Fitting a minibinder to a bacterial FAS1 domain

A threonine in the first turn of a helix offers a partner both its hydroxyl and its backbone for hydrogen bonding. It belongs to our target, a bacterial FAS1 domain-containing protein, and sits beside a hydrophobic patch with a largely acidic rim.

The target sequence: MPDIVDTAINAGTFSTLVMAITTAGLGAGPFTVFAPTDEAFSKLPSGTVESLLEDVIQLRKVLEYHVVSGKVMAADVVKLESATTTEGSTVKIDASNGVKVNDATVVTPDVEADNGVIHIIDTVLIPR

The starting minibinder, 74 residues long: SRIMRYFDEFIEVMERLARNPTPELLRELERAERRIRRYIRRNGVAGIPLENVLLADLMPIIVRYFREKVRAAQ

This is the structural model for those sequences.
């Protein structure tokens, strides 16, 4: 297994989160994280980006929307129709053609860590 | 804790930049980012809540956004 820290660094996002999950730093767990790439963030419409960056409460909710409690490997994600995030609302799962979480496609699944798993996605998840 | 104050400072400056995008506030934001980054490099993430860890990973994107906003306001 490649070093999980090196894998997250090569993906180019959420490296601090990966470090936190792989150490005792977060405490509670395990977690499943849907981590957008840097390119995924660049695709956000400017109105959406502006709104989030000017409202820290909403920004934190969006970040929490990328996290599901428990270690849910891709093989188990595909069995779900939805998952409840730590933000409190759900994401929709569509495994009919690859794996989609809402409108986001999982591009690199099952990046494992001691305290969770990371699925790298191509689009930022926005609560609705 | 000291690191939690650094995050609070980053957030406060971010909110001020949202209302008043000036080069002075941008420099404060960049200093706050560097302080947090230095702390994490030296101490790791132990004791940092999930929401602040997530925020730390977004700091480069946040700083880039406000840098462009300040440029546009000049």
């Amino acid at each position: 297994m490649p070093d999980i820290v090196d894998t997250a660094i090569n993906a180019g996002t959420f490296s601090t989160l990966v470090m936190a999950i792989t150490t005792a730093g977060l405490g509670a767990g395990p977690f499943t994280v849907f981590a957008p790439t840097d390119e995924a963030f660049s695709k956000l419409p400017s109105g959406t980006v502006e709104s989030l960056l000017e409202d820290v409460i909403q920004l934190r909710k969006v970040l929490e929307y990328h996290v599901v409690s428990g270690k849910v490997m891709a093989a188990d994600v595909v069995k779900l129709e939805s998952a409840t995030t730590t933000e409190g609302s759900t994401v929709k799962i569509d495994a009919s053609n690859g794996v989609k979480v809402n409108d986001a496609t999982v591009v690199t699944p099952d990046v494992e860590a001691d305290n969770g798993v990371i699925h790298i996605i191509d689009t930022v998840l926005i609560p609705r | 804790s000291r690191i939690m104050r650094y995050f609070d400072e980053f957030i406060e400056v971010m909110e001020r930049l949202a209302r008043n995008p000036t080069p002075e506030l941008l420099r404060e934001l960049e200093r706050a980012e560097r302080r947090i980054r230095r702390y994490i490099r030296r101490n790791g993430v132990a004791g940092i809540p999930l929401e602040n860890v997530l925020l730390a990973d977004l700091m480069p994107i946040i700083v880039r956004y406000f840098r462009e906003k300040v440029r546009a306001a000049q």

That threonine is target T16, and it meets D57 on the binder's third helix, which runs across the patch. The binder's first helix rests against target L53, E54 and V56. All structures and changes in binding here come from computation, not experiment. Each mutant is built on the best design so far and compared with it, and its swaps are kept only if it ranks higher.

I61F, on the third helix, leaves predicted affinity about the same. The isoleucine lies against target F41, and the phenylalanine also reaches target D38. The extra reach brings no evident benefit, so isoleucine stays.

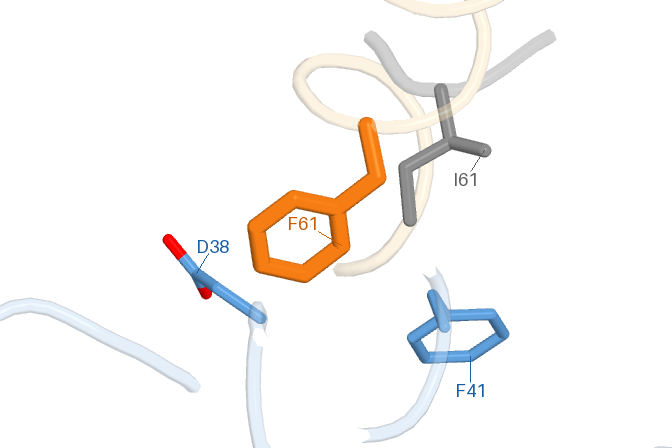
I61F beside target D38 and F41, with the old side chain gray, the new one orange and target residues blue. These views use one predicted model apiece and draw its polar contacts as dashes; the discussion ignores those that don't recur across predictions.

D57E ranks lower. The aspartate hydrogen-bonds to target T16 and to the backbone of target S15, T16 and L17, a classic way to cap the start of a helix. Glutamate may be too long for that geometry, though the mutant cannot be placed reliably on the target.

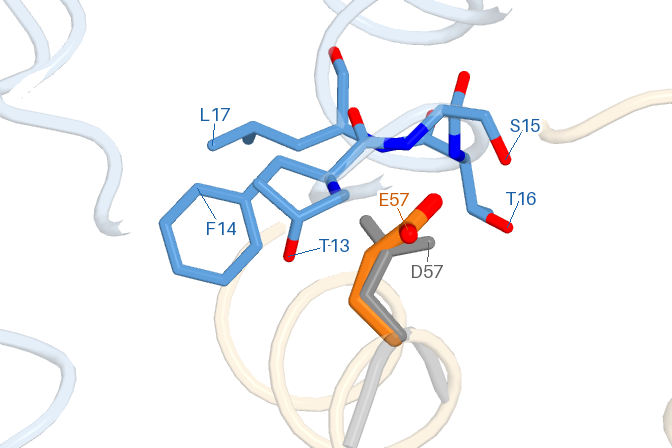
D57E laid onto the earlier design's pose, with target T13 through L17.

With E15Q, on the first helix, predicted affinity increases. The glutamate leans on target V56, whereas the glutamine touches target L53 and hydrogen-bonds to its backbone. An amide can donate a hydrogen bond to a carbonyl and a carboxylate cannot, which may explain the gain. The swap is kept.

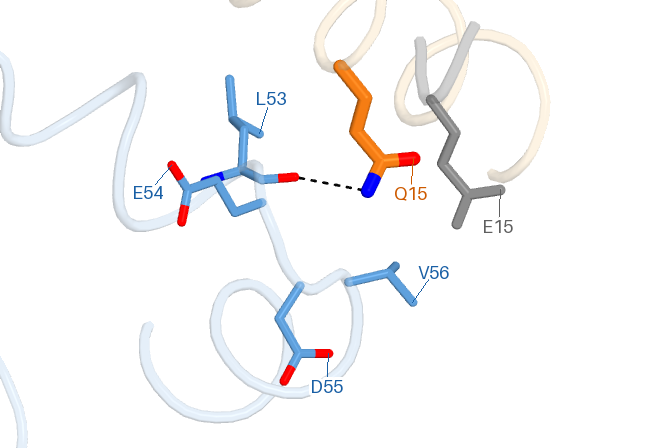
E15Q with target L53, E54, D55 and V56.

A18M, a turn further along, ranks lower. Methionine keeps the alanine's contacts with target E50 and L53 and adds E54, but binder Q15 loses its hydrogen bond. The added bulk probably nudges the first helix out of position.

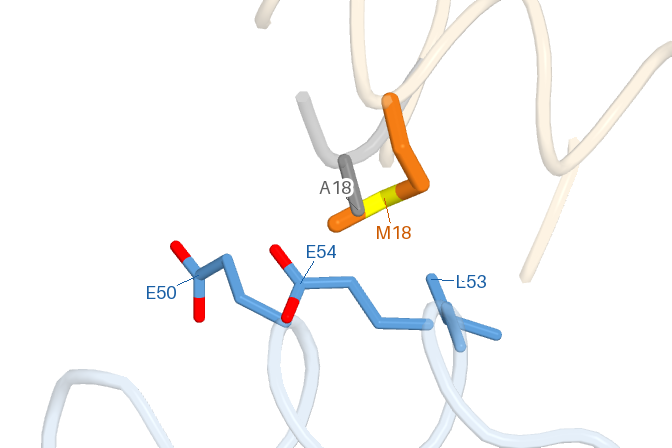
A18M near target E50, L53 and E54.

K69R increases predicted affinity and is carried forward. Near the end of the third helix, either side chain forms a salt bridge with target E50, and in the mutant binder L58 also meets target P36. Arginine's broad charged group may pair better with the carboxylate.

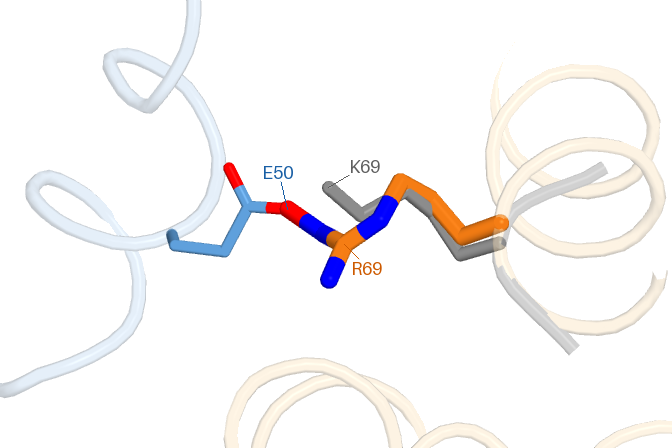
K69R and target E50.

The Y65F mutant ranks far lower. On the third helix, the tyrosine rests against target V49 and E50 and hydrogen-bonds to E50. Phenylalanine keeps the packing and adds target L53, but lacks the hydroxyl for that bond. Binder Q15 also lets go of target L53, so both lost bonds may contribute.

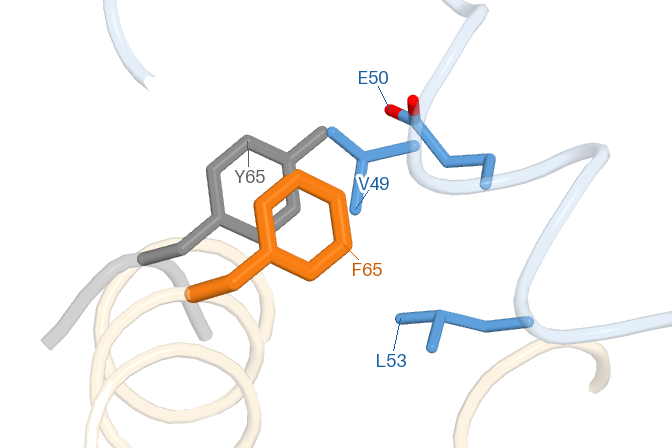
Y65F with target V49, E50 and L53.

Predicted affinity decreases sharply with E51K+L54R+Y65L. Beforehand, binder E51 touches target L63 and E64, binder L54 nestles among target L17, L63 and H66, and binder Y65 bonds to target E50. The mutant has no dependable modelled arrangement. Burying a charge at position 54 is a plausible cause, but the swaps cannot be judged separately.

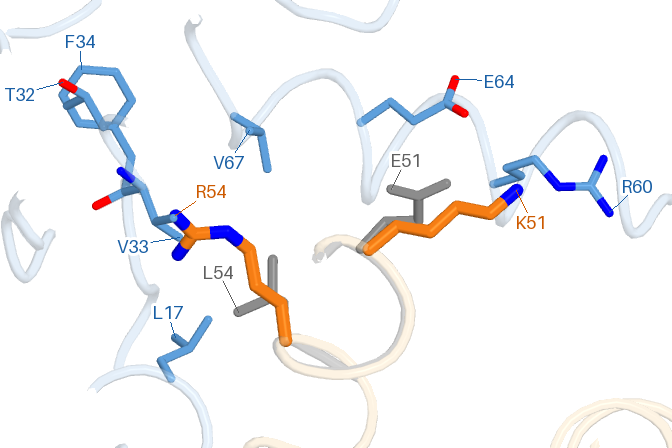
L54R and E51K laid onto the earlier design's pose, near target L17, V33, R60, E64 and V67.

I11L, on the first helix, ranks lower. Leucine stays on target V56 but trades target L59 for R60. Binder D8 gains a salt bridge with that arginine, while binder Q15 loses its backbone hydrogen bond, apparently a poor exchange.

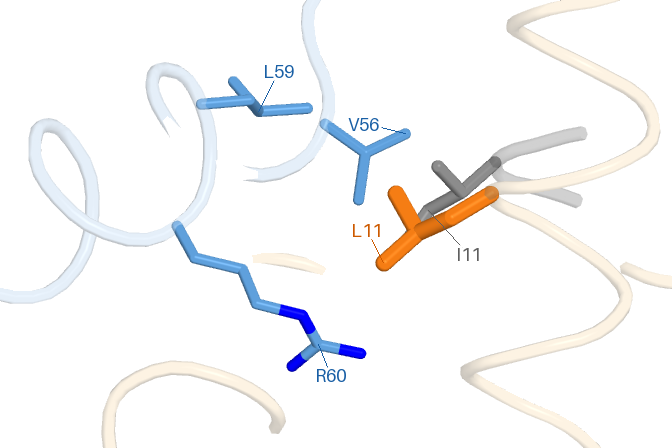
I11L among target V56, L59 and R60.

L50I brings a large decrease in predicted affinity. At the start of the third helix, the leucine contacts target L17, F31 and V33, while the isoleucine contacts target L26, F31 and V67. Branching closer to the backbone may reseat the binder, since its distant Q15 again parts from target L53.

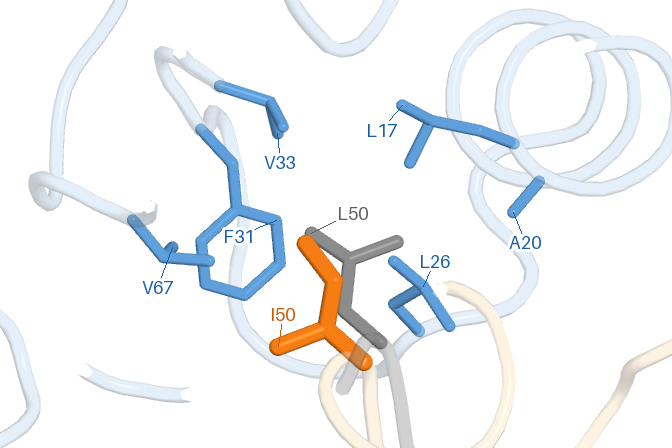
L50I with target L17, L26, F31, V33 and V67.

I11L+L50I+I61F ranks higher and becomes the best design so far, although none of these swaps helps alone. Binder I50 now holds target L17, F31, V33 and V67 together, binder L11 touches target V56, and binder F61 covers target D38 and F41. Binder D8 pairs with target R60, and binder Q15 moves its backbone hydrogen bond to target E54. The combination seems to allow repacking without sacrificing that bond, and no single swap can take the credit.

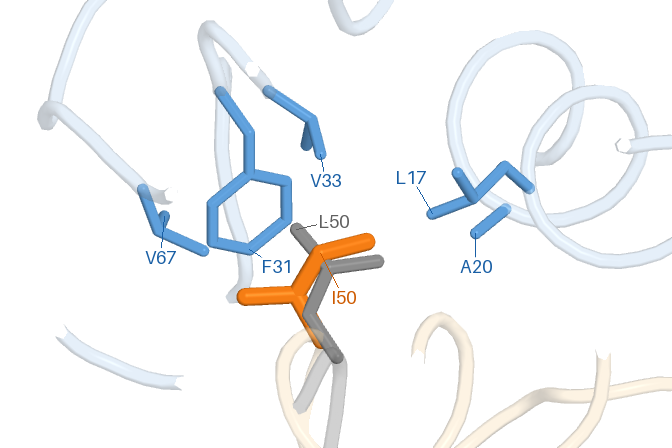
L50I in the triple mutant, with target L17, F31, V33 and V67.

A18K ranks far lower. Like the alanine, the lysine touches target E54, and it adds a hydrogen bond to that residue's backbone. Elsewhere, binder L54 leaves target H66, and binder R64 loses a salt bridge with target D38. As with methionine, a long side chain here appears to disturb other contacts.

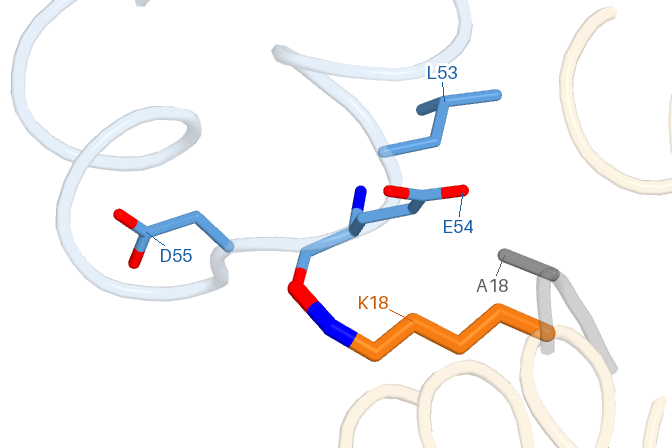
A18K beside target L53, E54 and D55.

For Q15L+I50V+R69L, predicted affinity decreases steeply, and the binder adopts a different pose. Binder position 15 leaves target E54 and V56 for F14, S15 and V18. Binder V50 keeps target F31 and V33 but moves toward N115, G116 and I118. Binder position 69 gives up its salt bridge and only grazes the target. Losing the polar anchors may free the binder to move, though no swap is isolated here.

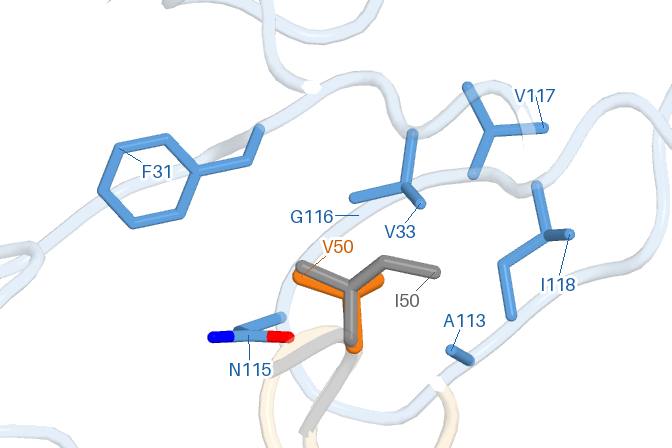
I50V with the old binder laid onto the new pose, near target F31, V33, N115, G116 and I118.

D57V ranks far lower. Valine's side chain cannot replace the aspartate's hydrogen bonds to target T16 and L17, and where this mutant sits is uncertain. Together with the glutamate result, this suggests that the site selects for both polarity and length.

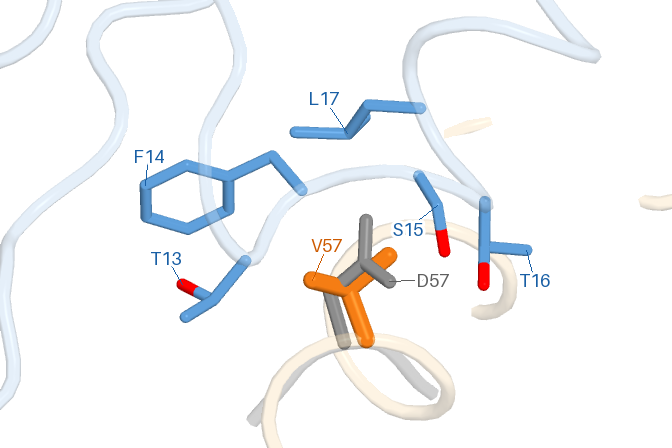
D57V laid onto the earlier design's pose, with target T13 through L17.

M14Y greatly decreases predicted affinity. On the first helix, the methionine fits against target L53 and L59. Tyrosine keeps both, adds target V56 and bonds to the backbone of target L53, but the pose shifts, and binder D8 and Q15 lose their polar links. The rigid ring probably needs more room than the flexible methionine.

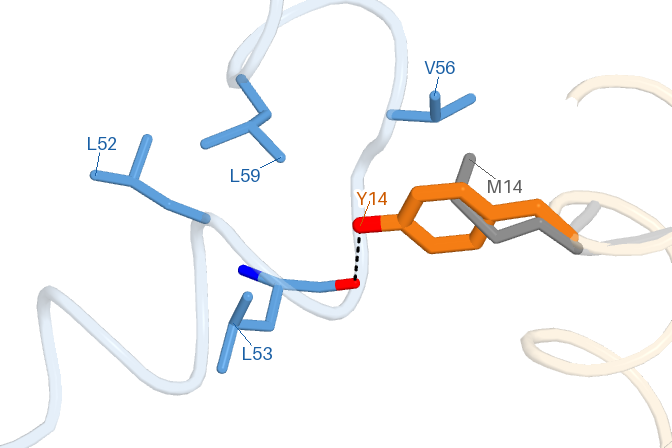
M14Y with the old binder laid onto the new pose, near target L52, L53, V56 and L59.

Q15E, which restores the starting residue, ranks far lower. Glutamate still touches target V56 but makes no hydrogen bond to the backbone of target E54. This supports the idea that the position needs a donor, and a negative charge may also sit poorly by the acidic rim.

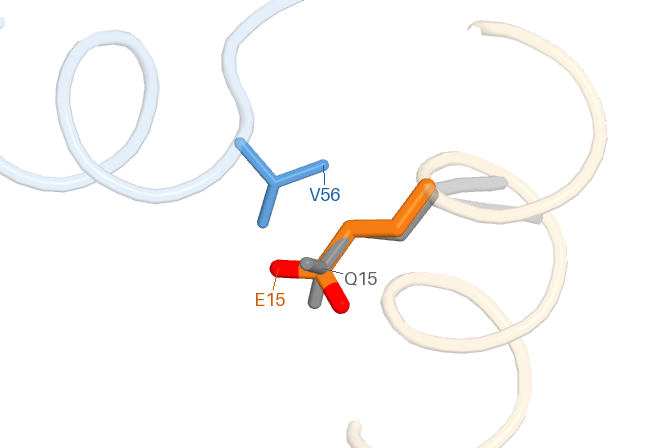
Q15E and target V56, with the old binder laid onto the new pose.

With L55Y, on the third helix, predicted affinity decreases by a wide margin. The leucine touches target L63, and the tyrosine extends to target L59 as well. Binder M14 loses its own contact with target L59, and binder D8 loses its salt bridge, so the ring may be crowding out the first helix.

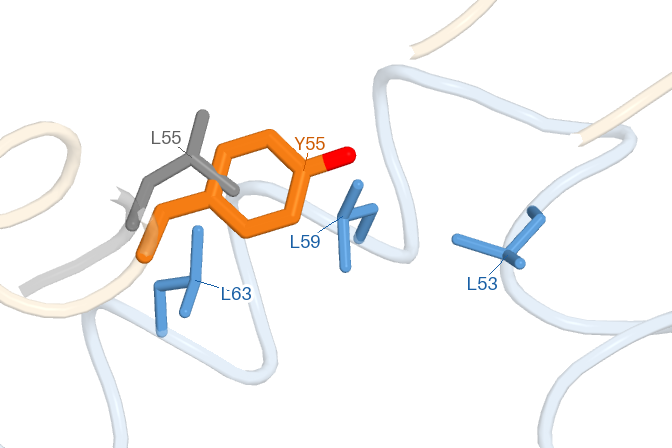
L55Y among target L53, L59 and L63.

Y65F, now made in a design carrying I11L+L50I+I61F, ranks higher and is kept. Here the tyrosine touches target V49 and L53 with no hydrogen bond to E50. Phenylalanine retains those contacts and also lies against target E50. The hydroxyl seems worth having when it has a partner, as in the earlier design, and a burden when it has none.

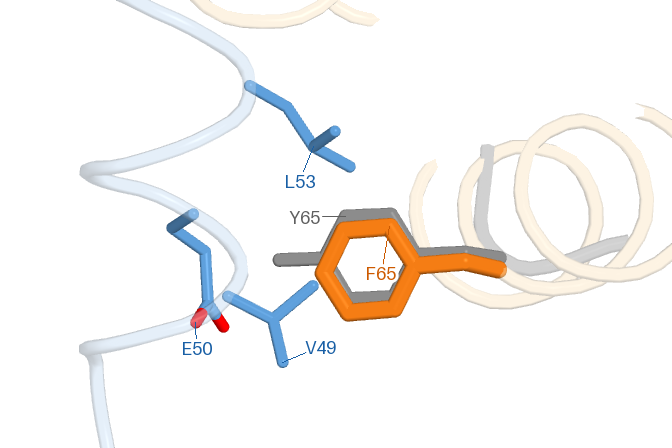
Y65F beside target V49, E50 and L53.

This mutant is the best design overall. It carries I11L+E15Q+L50I+I61F+Y65F+K69R and ranks far higher than the start.

Its sequence: SRIMRYFDEFLEVMQRLARNPTPELLRELERAERRIRRYIRRNGVAGIPIENVLLADLMPFIVRFFRERVRAAQ

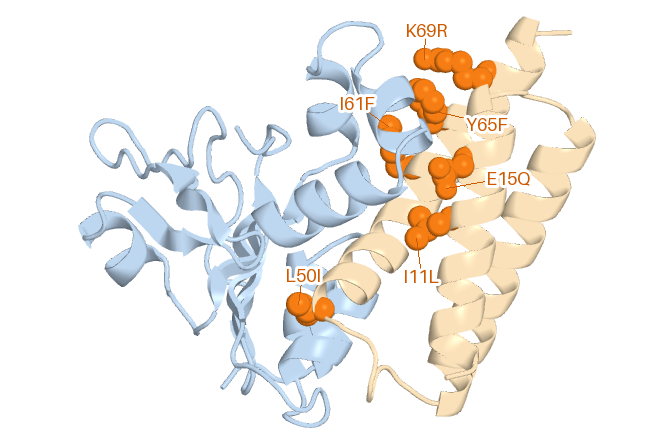
The final complex, with the target pale blue, the binder pale orange and side chains that differ from the start as orange spheres.

Against this target, the predictions favor a hydrophobic helix face held in place by polar anchors. Aliphatic side chains at binder positions 50, 53, 54 and 55 cover the patch around target L17, V33 and L63. Further along, binder L58 and F61 meet target F41, while binder M14, I62, F65 and F66 gather around target L53. The preferred anchors are aspartate at binder 57 for the helix start at target T16, glutamine at binder 15 for the target backbone around E54, and arginine at binder 69 for target E50. Binder D8 and R64 add modelled salt bridges, though neither is varied.

The predictions disfavor long side chains at binder 18, tyrosine at 14 or 55, glutamate at 15, either replacement tried at 57 and, less certainly, a charge at 54. The choices at binder 11, 50, 61 and 65 depend on their surroundings: leucine, isoleucine and phenylalanine at the first three are favored as a set, and phenylalanine at 65 is favored where a tyrosine hydroxyl would find no partner on the target.